Designing a minibinder against methylthioribulose 1-phosphate dehydratase

How does a small protein grip a surface where oily groups and charges sit side by side? Covering the first can pay well, but covering the second means stripping away water they would rather keep. This site on methylthioribulose 1-phosphate dehydratase from Spirochaetia poses that problem, with phenylalanine, leucine and proline set among arginines and acidic residues.

The target sequence is: MEENEQSEQALREQVCEMCRDFYKLGWVSGTGGGISIRSGDRVYMAPSGVEKEKIQPDDIFVLDRRGTVLETARGGQRLTECAPLFFSAFELRDAGAVLHSHSSHVVLATMLATRLEGFISVLEFRELEMLKGIQGHGYHDTFRLPVIDNTARESELTDSLRVAIERFPESPAVAVRNHGIYIWGPTTSKAKTQAECIDYLCEIKLRMHQLGIPDPADRVAGP

The starting design, a 93-residue minibinder, is: GLARERARLVANLREVRRRGDHALRRALREAFEAFARESGLQFFPLEQGDGEDDDDFAVSYAIMYLRRVPLDSADFRALARALRAFFREHGLQ

Here is the predicted structure of the unmutated complex.
Amino acid sequence: MEENEQSEQALREQVCEMCRDFYKLGWVSGTGGGISIRSGDRVYMAPSGVEKEKIQPDDIFVLDRRGTVLETARGGQRLTECAPLFFSAFELRDAGAVLHSHSSHVVLATMLATRLEGFISVLEFRELEMLKGIQGHGYHDTFRLPVIDNTARESELTDSLRVAIERFPESPAVAVRNHGIYIWGPTTSKAKTQAECIDYLCEIKLRMHQLGIPDPADRVAGP
Amino acid sequence: GLARERARLVANLREVRRRGDHALRRALREAFEAFARESGLQFFPLEQGDGEDDDDFAVSYAIMYLRRVPLDSADFRALARALRAFFREHGLQ
Repeated sequence: MEENEQSEQALREQVCEMCRDFYKLGWVSGTGGGISIRSGDRVYMAPSGVEKEKIQPDDIFVLDRRGTVLETARGGQRLTECAPLFFSAFELRDAGAVLHSHSSHVVLATMLATRLEGFISVLEFRELEMLKGIQGHGYHDTFRLPVIDNTARESELTDSLRVAIERFPESPAVAVRNHGIYIWGPTTSKAKTQAECIDYLCEIKLRMHQLGIPDPADRVAGP
Repeated sequence: GLARERARLVANLREVRRRGDHALRRALREAFEAFARESGLQFFPLEQGDGEDDDDFAVSYAIMYLRRVPLDSADFRALARALRAFFREHGLQ
């Protein structure tokens, strides 16, 4: 392969493998969640309405940086409603991958978020080792995950998502109340790792709440 | 200037999205698809879809595209012209 470490076919297969991985984790399904990868001036995006565990490279949409469809999925499949949200993260954070998960851990955790202002709430995480998996964070840092209000159509979240991305530059993710989460990273591998870490952090927060264990994030910042 | 015009067009598209008028959203989708065909752009793979969900998505897609098209491009000028005509026809200013 000429210059190619990341041929177009390899990128299409990478989206498919991510869909299968997320499906095994229970984070995506045929109607929920989404996967997109950017390489150069091209974006590779899983279609809507396809069984994510059975997705094939020919099912993948290819778009340019503007969102113009260069190659459609075969069989008349639809572009995901997540497309405007994925492009917001690609633009605002120069992401290499953007992932959308419907994990139940995240959904339940958004119900615990504290209202900050307007449509933005916040989940805070402190004093958990898994924080080291979130870029720029360690055990003693506070990770602030923004949670925006949900909307009737997923594509209508774009304006709120963009505001949250810009206001929380240290977060690689924005959650949506009662809905799910958008996670990104500079590479597919980093985006996936951060999605796994955030899911773990949400699960632990839920278990602390359920068990009555004092959550360090609920403590007023002390000496 | 052109940035102010884009902001005004985006505001009008947001108004279309805010209204519960599916006929208005369908008309916008049709105008946007006509623009795409005349410009040689393939950014609406939903041409075969004709439900209210597709019409609703088309508004958000139009906003996404308008924000990303270069202001000094022929595409921006053509799109702005098409949208101004659409908004004038439907009383959105």

All structures and binding outcomes here are predictions from modeled interfaces, not measurements. Each variant is built on the best design so far, the incumbent, and compared with it. Substitutions are always in the binder, which meets the target mainly through its third helix, the preceding loop and part of its first helix.

Does M64F, in the third helix, compromise binding? Yes, predicted binding suffers. The methionine rests against the target's G67, P84 and F87. The variant cannot be placed reliably on the target, so its contacts are unknown, but a rigid ring may fit poorly where a flexible chain can adapt.

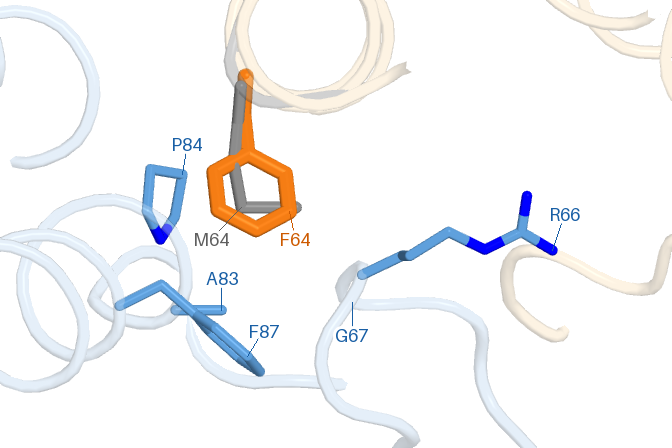
M64F near the target's G67, P84 and F87, with the old side chain in gray, the new one in orange and target residues in blue. These views use one predicted model apiece and draw its polar contacts as dashes; the text goes by what most predictions agree on, which may be fewer bonds.

What should we expect from F43P, in the loop? Binding is likely impaired relative to the incumbent. The phenylalanine only grazes the target's G67, T68 and V69, and the variant has no dependable bound structure, so contacts do not explain the loss. Proline restricts the backbone and might disturb the loop's shape.

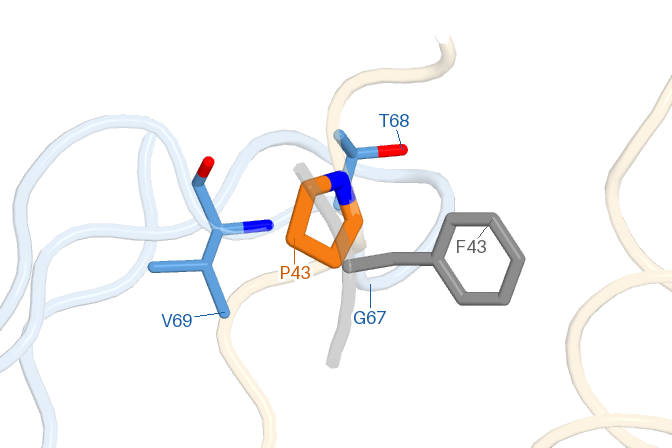
F43P laid onto the earlier design's pose, beside the target's G67, T68 and V69.

Suppose the third helix carries D56S. Would this be a poorer binder? Yes, a poorer one is predicted. The aspartate only brushes the target's R153, and where the serine variant sits is uncertain. Serine may simply offer too little, in either charge or surface, to engage that arginine.

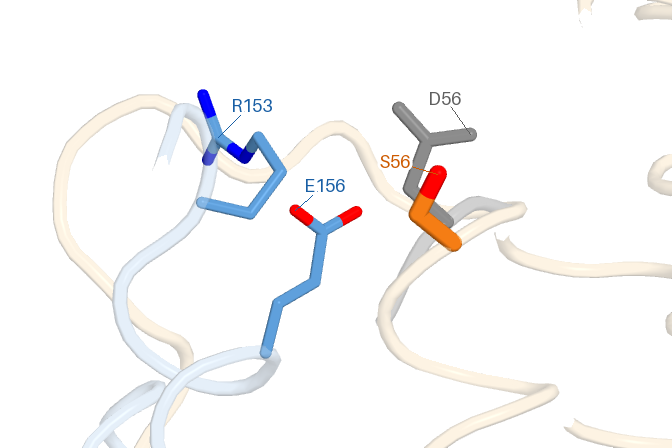
D56S laid onto the earlier design's pose, near the target's R153 and E156.

Do F44A in the loop and R68L in the third helix together compromise recognition of the target? No, predicted recognition improves greatly, and this variant becomes the incumbent. The binder's F44 has no consistent partner, whereas alanine lies against the target's F61. The binder's R68 forms a salt bridge with the target's E91, hydrogen bonds to the backbone of its R65 and F87, and leans on its R66 and F87. Leucine gives up those polar links and nestles against the target's R66, F87 and E91.

Elsewhere, the binder's Q42 and Y65 gain packing against the target's V69 and T68, respectively, while the binder's S60 loses a hydrogen bond to the target's S155 backbone. Leucine may suit the aromatic ring and the carbon stems of the charged residues, and alanine may let the loop settle. Since they arrive together, neither can claim the credit.

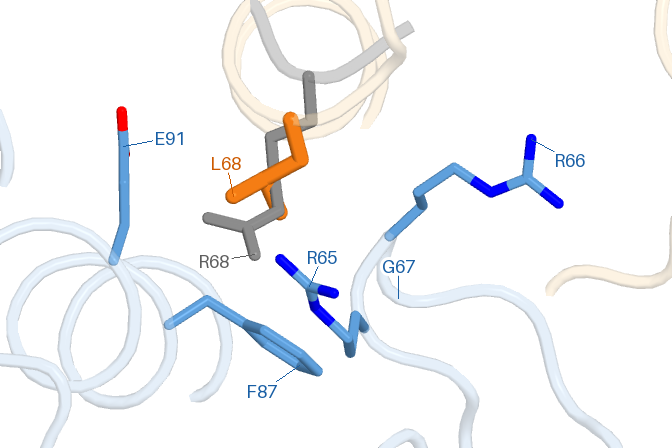
R68L among the target's R65, R66, F87 and E91.

Does M64F weaken or strengthen the association in this new background? It weakens the modeled association sharply. Methionine here touches the target's P84 and F87, and the phenylalanine variant again lacks a trustworthy placement. The changes nearby apparently do not make the ring welcome.

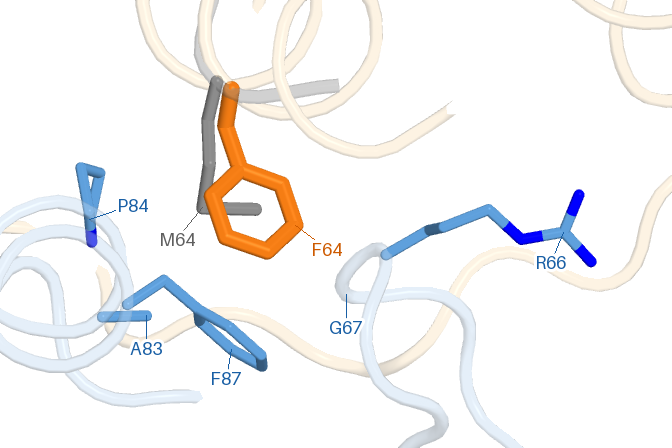
M64F laid onto the earlier design's pose, near the target's A83, P84 and F87.

True or false: would M64H boost affinity? False; predicted affinity falls steeply. No reliable structure shows what replaces methionine's contacts with the target's P84 and F87. With both an oily ring and a more polar one faring badly, the likely preference is for a slender, flexible, nonpolar chain.

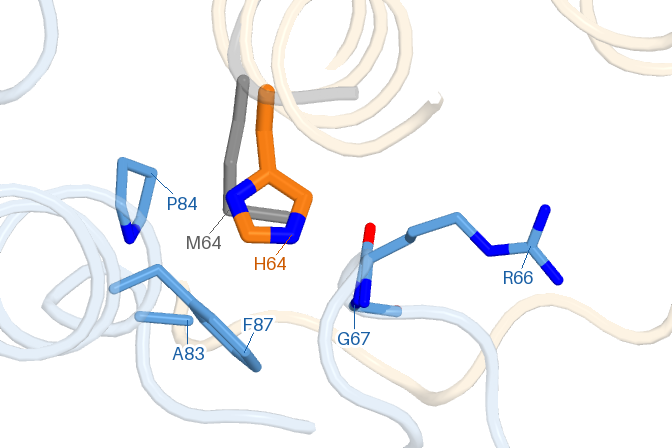
M64H laid onto the earlier design's pose, near the target's A83, P84 and F87.

Is binding compromised by R14Q, in the first helix? It isn't; predicted binding strengthens, and the substitution is carried forward. A salt bridge to the target's D159 becomes a hydrogen bond to the same residue. The binder's R17 and R67 already pair with that aspartate, so a neutral donor may ease the crowding of positive charge while preserving a contact.

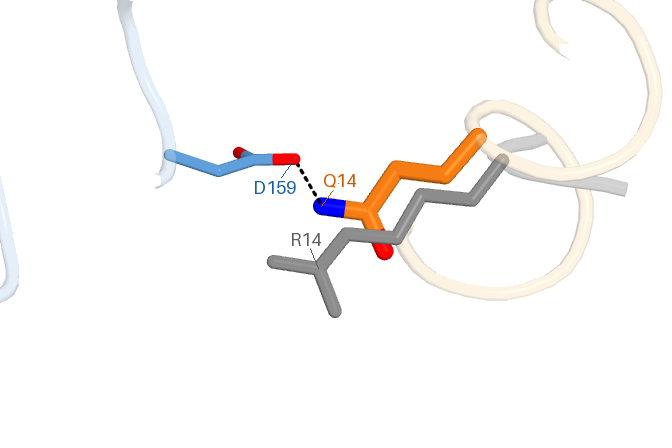
R14Q beside the target's D159.

How is Y65R, in the third helix, expected to compare with the incumbent? Binding is likely impaired. Tyrosine lies against the target's R66 and T68. Arginine instead hydrogen bonds to the target's T68 and R66 backbone and touches its G67, and the binder's M64 and P70 gain some packing too.

The loop, however, loses the backbone hydrogen bond from binder Q42 to target V69, along with the packing of binder F43 on target T68 and binder A44 on target F61. The local gains seem not to repay a loosened loop.

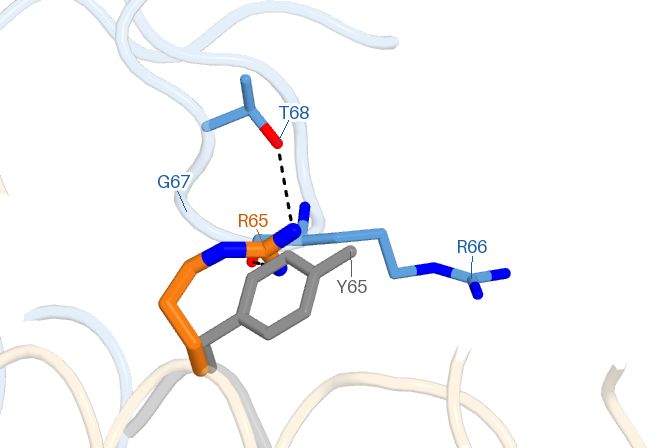
Y65R alongside the target's R66, G67 and T68.

Suppose R67A is present in the third helix. Would the binder be poorer for it? Yes, it is predicted to be much poorer. The arginine forms a salt bridge with the target's D159 and lies against its R162, despite their like charges. Alanine hardly reaches the target's E91 and R162. The lost bridge and packing probably outweigh both any relief from repulsion and a new contact between binder P45 and target R78.

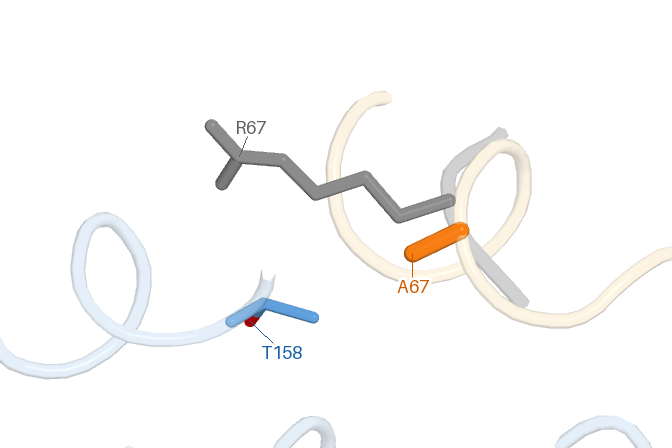
R67A near the target's T158, with the old binder laid onto the new pose.

Does D56L, in the third helix, compromise recognition? No, modeled recognition improves markedly, and the variant takes over as incumbent. The aspartate, which by now forms a salt bridge with the target's R153, gives way to a leucine pressed against the target's R153 and E156. In the binder's loop, P45 gains packing on the target's L79, and Q48 gains hydrogen bonds to the target's R78 and L79 backbone. A salt bridge from binder D75 to target R66 disappears.

Serine also removes the charge and fares worse, albeit in an earlier background, so the benefit plausibly comes from leucine's nonpolar bulk. Charged side chains have hydrocarbon stems that a binder can cover.

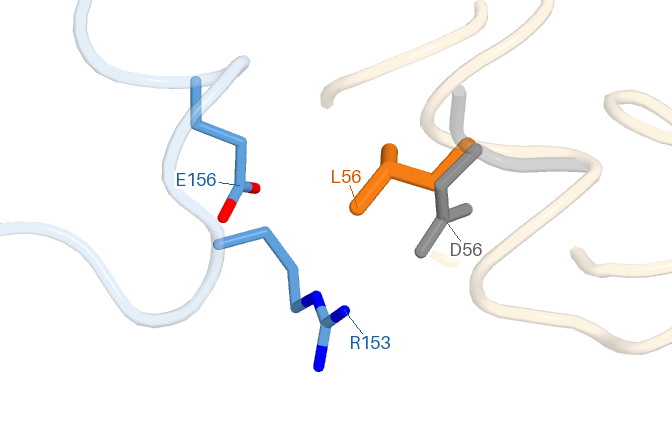
D56L beside the target's R153 and E156.

Does A44Q, in the loop, weaken or strengthen the association? The prediction is that it weakens it. Alanine touches the target's F61 and L79, while glutamine keeps only the first. The binder's F57 and Y61 also lose packing on the target's T80 and G67, respectively, although the bridge from binder D75 to target R66 returns. A longer, polar side chain may keep this region from seating closely.

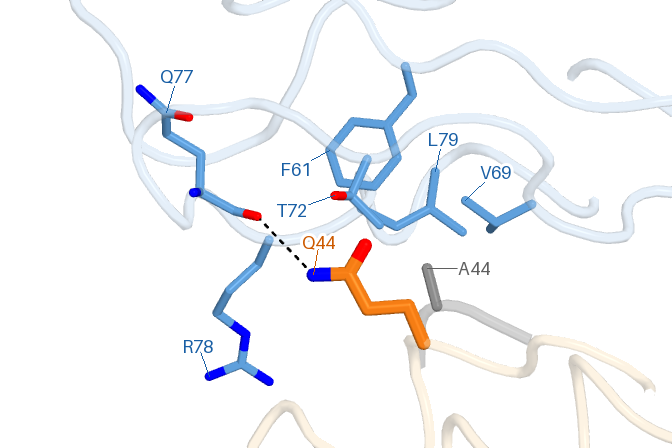
A44Q with target residues including F61, V69 and L79.

True or false: would F57Q and R67K, both in the third helix, raise affinity together? False; computed affinity drops a long way. Phenylalanine spreads across the target's T80, E81, P84 and S155, while glutamine finds no lasting contact. Lysine keeps arginine's salt bridge to the target's D159 and its packing on the target's R162. The binder's loop also rearranges its contacts with the target's R78 and L79. The missing ring is the more obvious suspect, but neither substitution is tested alone.

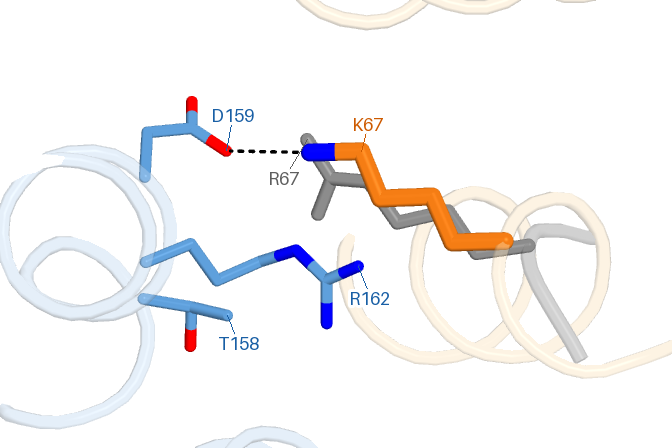
R67K near the target's T158, D159 and R162.

Does Q42I, in the loop, compromise binding? No, predicted binding is intact, though about level, so the incumbent stays. Both residues rest on the target's V69 and make a backbone-to-backbone hydrogen bond with it. That bond needs no particular side chain, which may explain the tolerance.

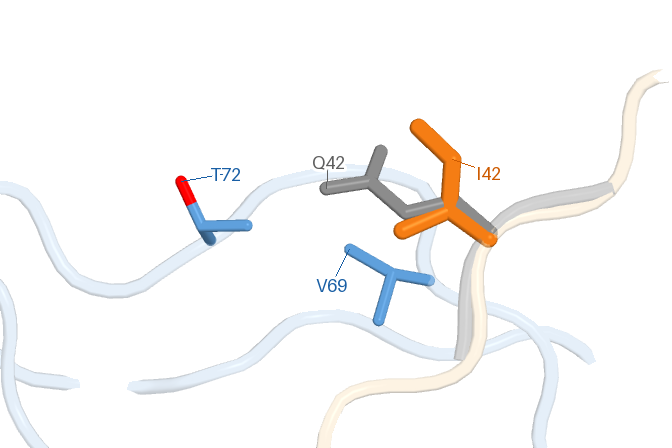
Q42I beside the target's V69 and T72.

What is the expected outcome of P70E, in the loop after the third helix? Binding is likely comparable, and the incumbent keeps its proline. Glutamate preserves the packing against the target's R66 and adds a salt bridge to it, while binder F57 loses touch with target S155. These changes may cancel, or the bridge may be worth little in competition with water.

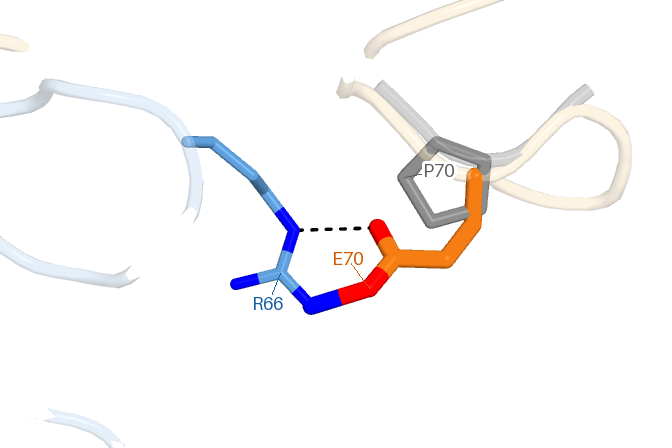
P70E next to the target's R66.

Suppose the loop carries A44G. Would that make a poorer binder? No, it is predicted to be about as good as before, and the alanine is retained. Glycine trades packing on the target's F61 and L79 for glancing contact with its V69 and L79, and binder F57 again slips from target S155. Taken with the glutamine result, this suggests that being small matters more here than the methyl group's contacts.

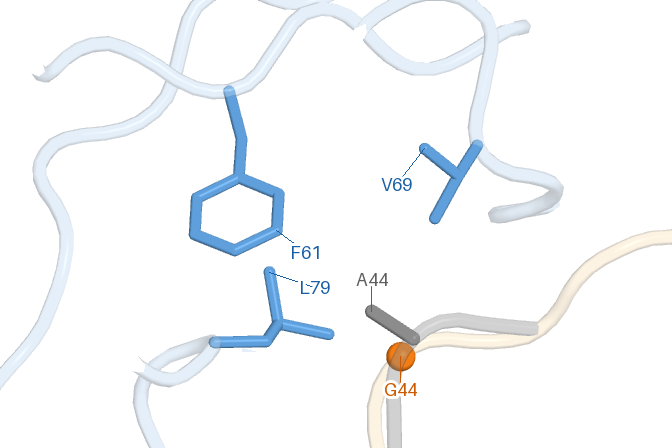
A44G near the target's F61, V69 and L79.

The best design overall carries R14Q, F44A, D56L and R68L. It is predicted to bind far better than the start, with a confidently modeled interface.

Its sequence is: GLARERARLVANLQEVRRRGDHALRRALREAFEAFARESGLQFAPLEQGDGEDDDLFAVSYAIMYLRLVPLDSADFRALARALRAFFREHGLQ

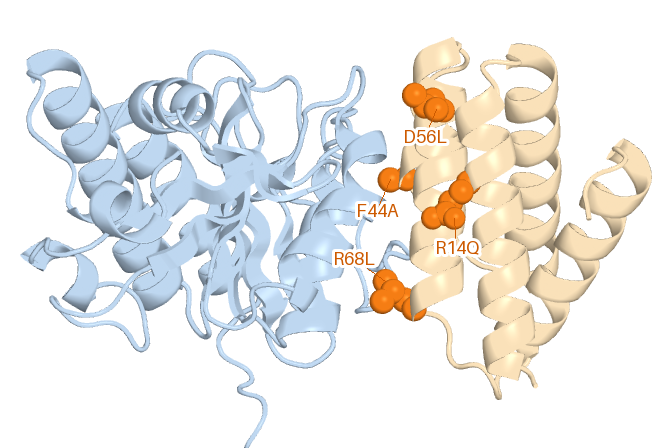
The final complex, with the target in pale blue, the binder in pale orange and the side chains that differ from the start as orange spheres.

So what does this target want? The predictions favor a largely nonpolar face on the binder's third helix: F57 over the target's T80, E81, P84 and S155, a flexible M64 against the target's P84 and F87, and Y65 along the target's R66 and T68. They favor leucine at binder position 56 and, as tested alongside F44A, at 68, even though each replaces a salt bridge. Around the target's D159, they favor neutral glutamine at binder position 14 and a long, positive side chain at 67.

In the binder's loop, the models prefer a small residue at 44 and accept either glutamine or isoleucine at 42, where the backbone pairs with the target's V69. The binder changes they argue against are rings at 64, proline at 43, glutamine at 44, serine at 56, arginine at 65, alanine at 67 and the combination of F57Q with R67K. At this site, an extra salt bridge or hydrogen bond is not enough to improve predicted binding, so weigh each against the packing it displaces.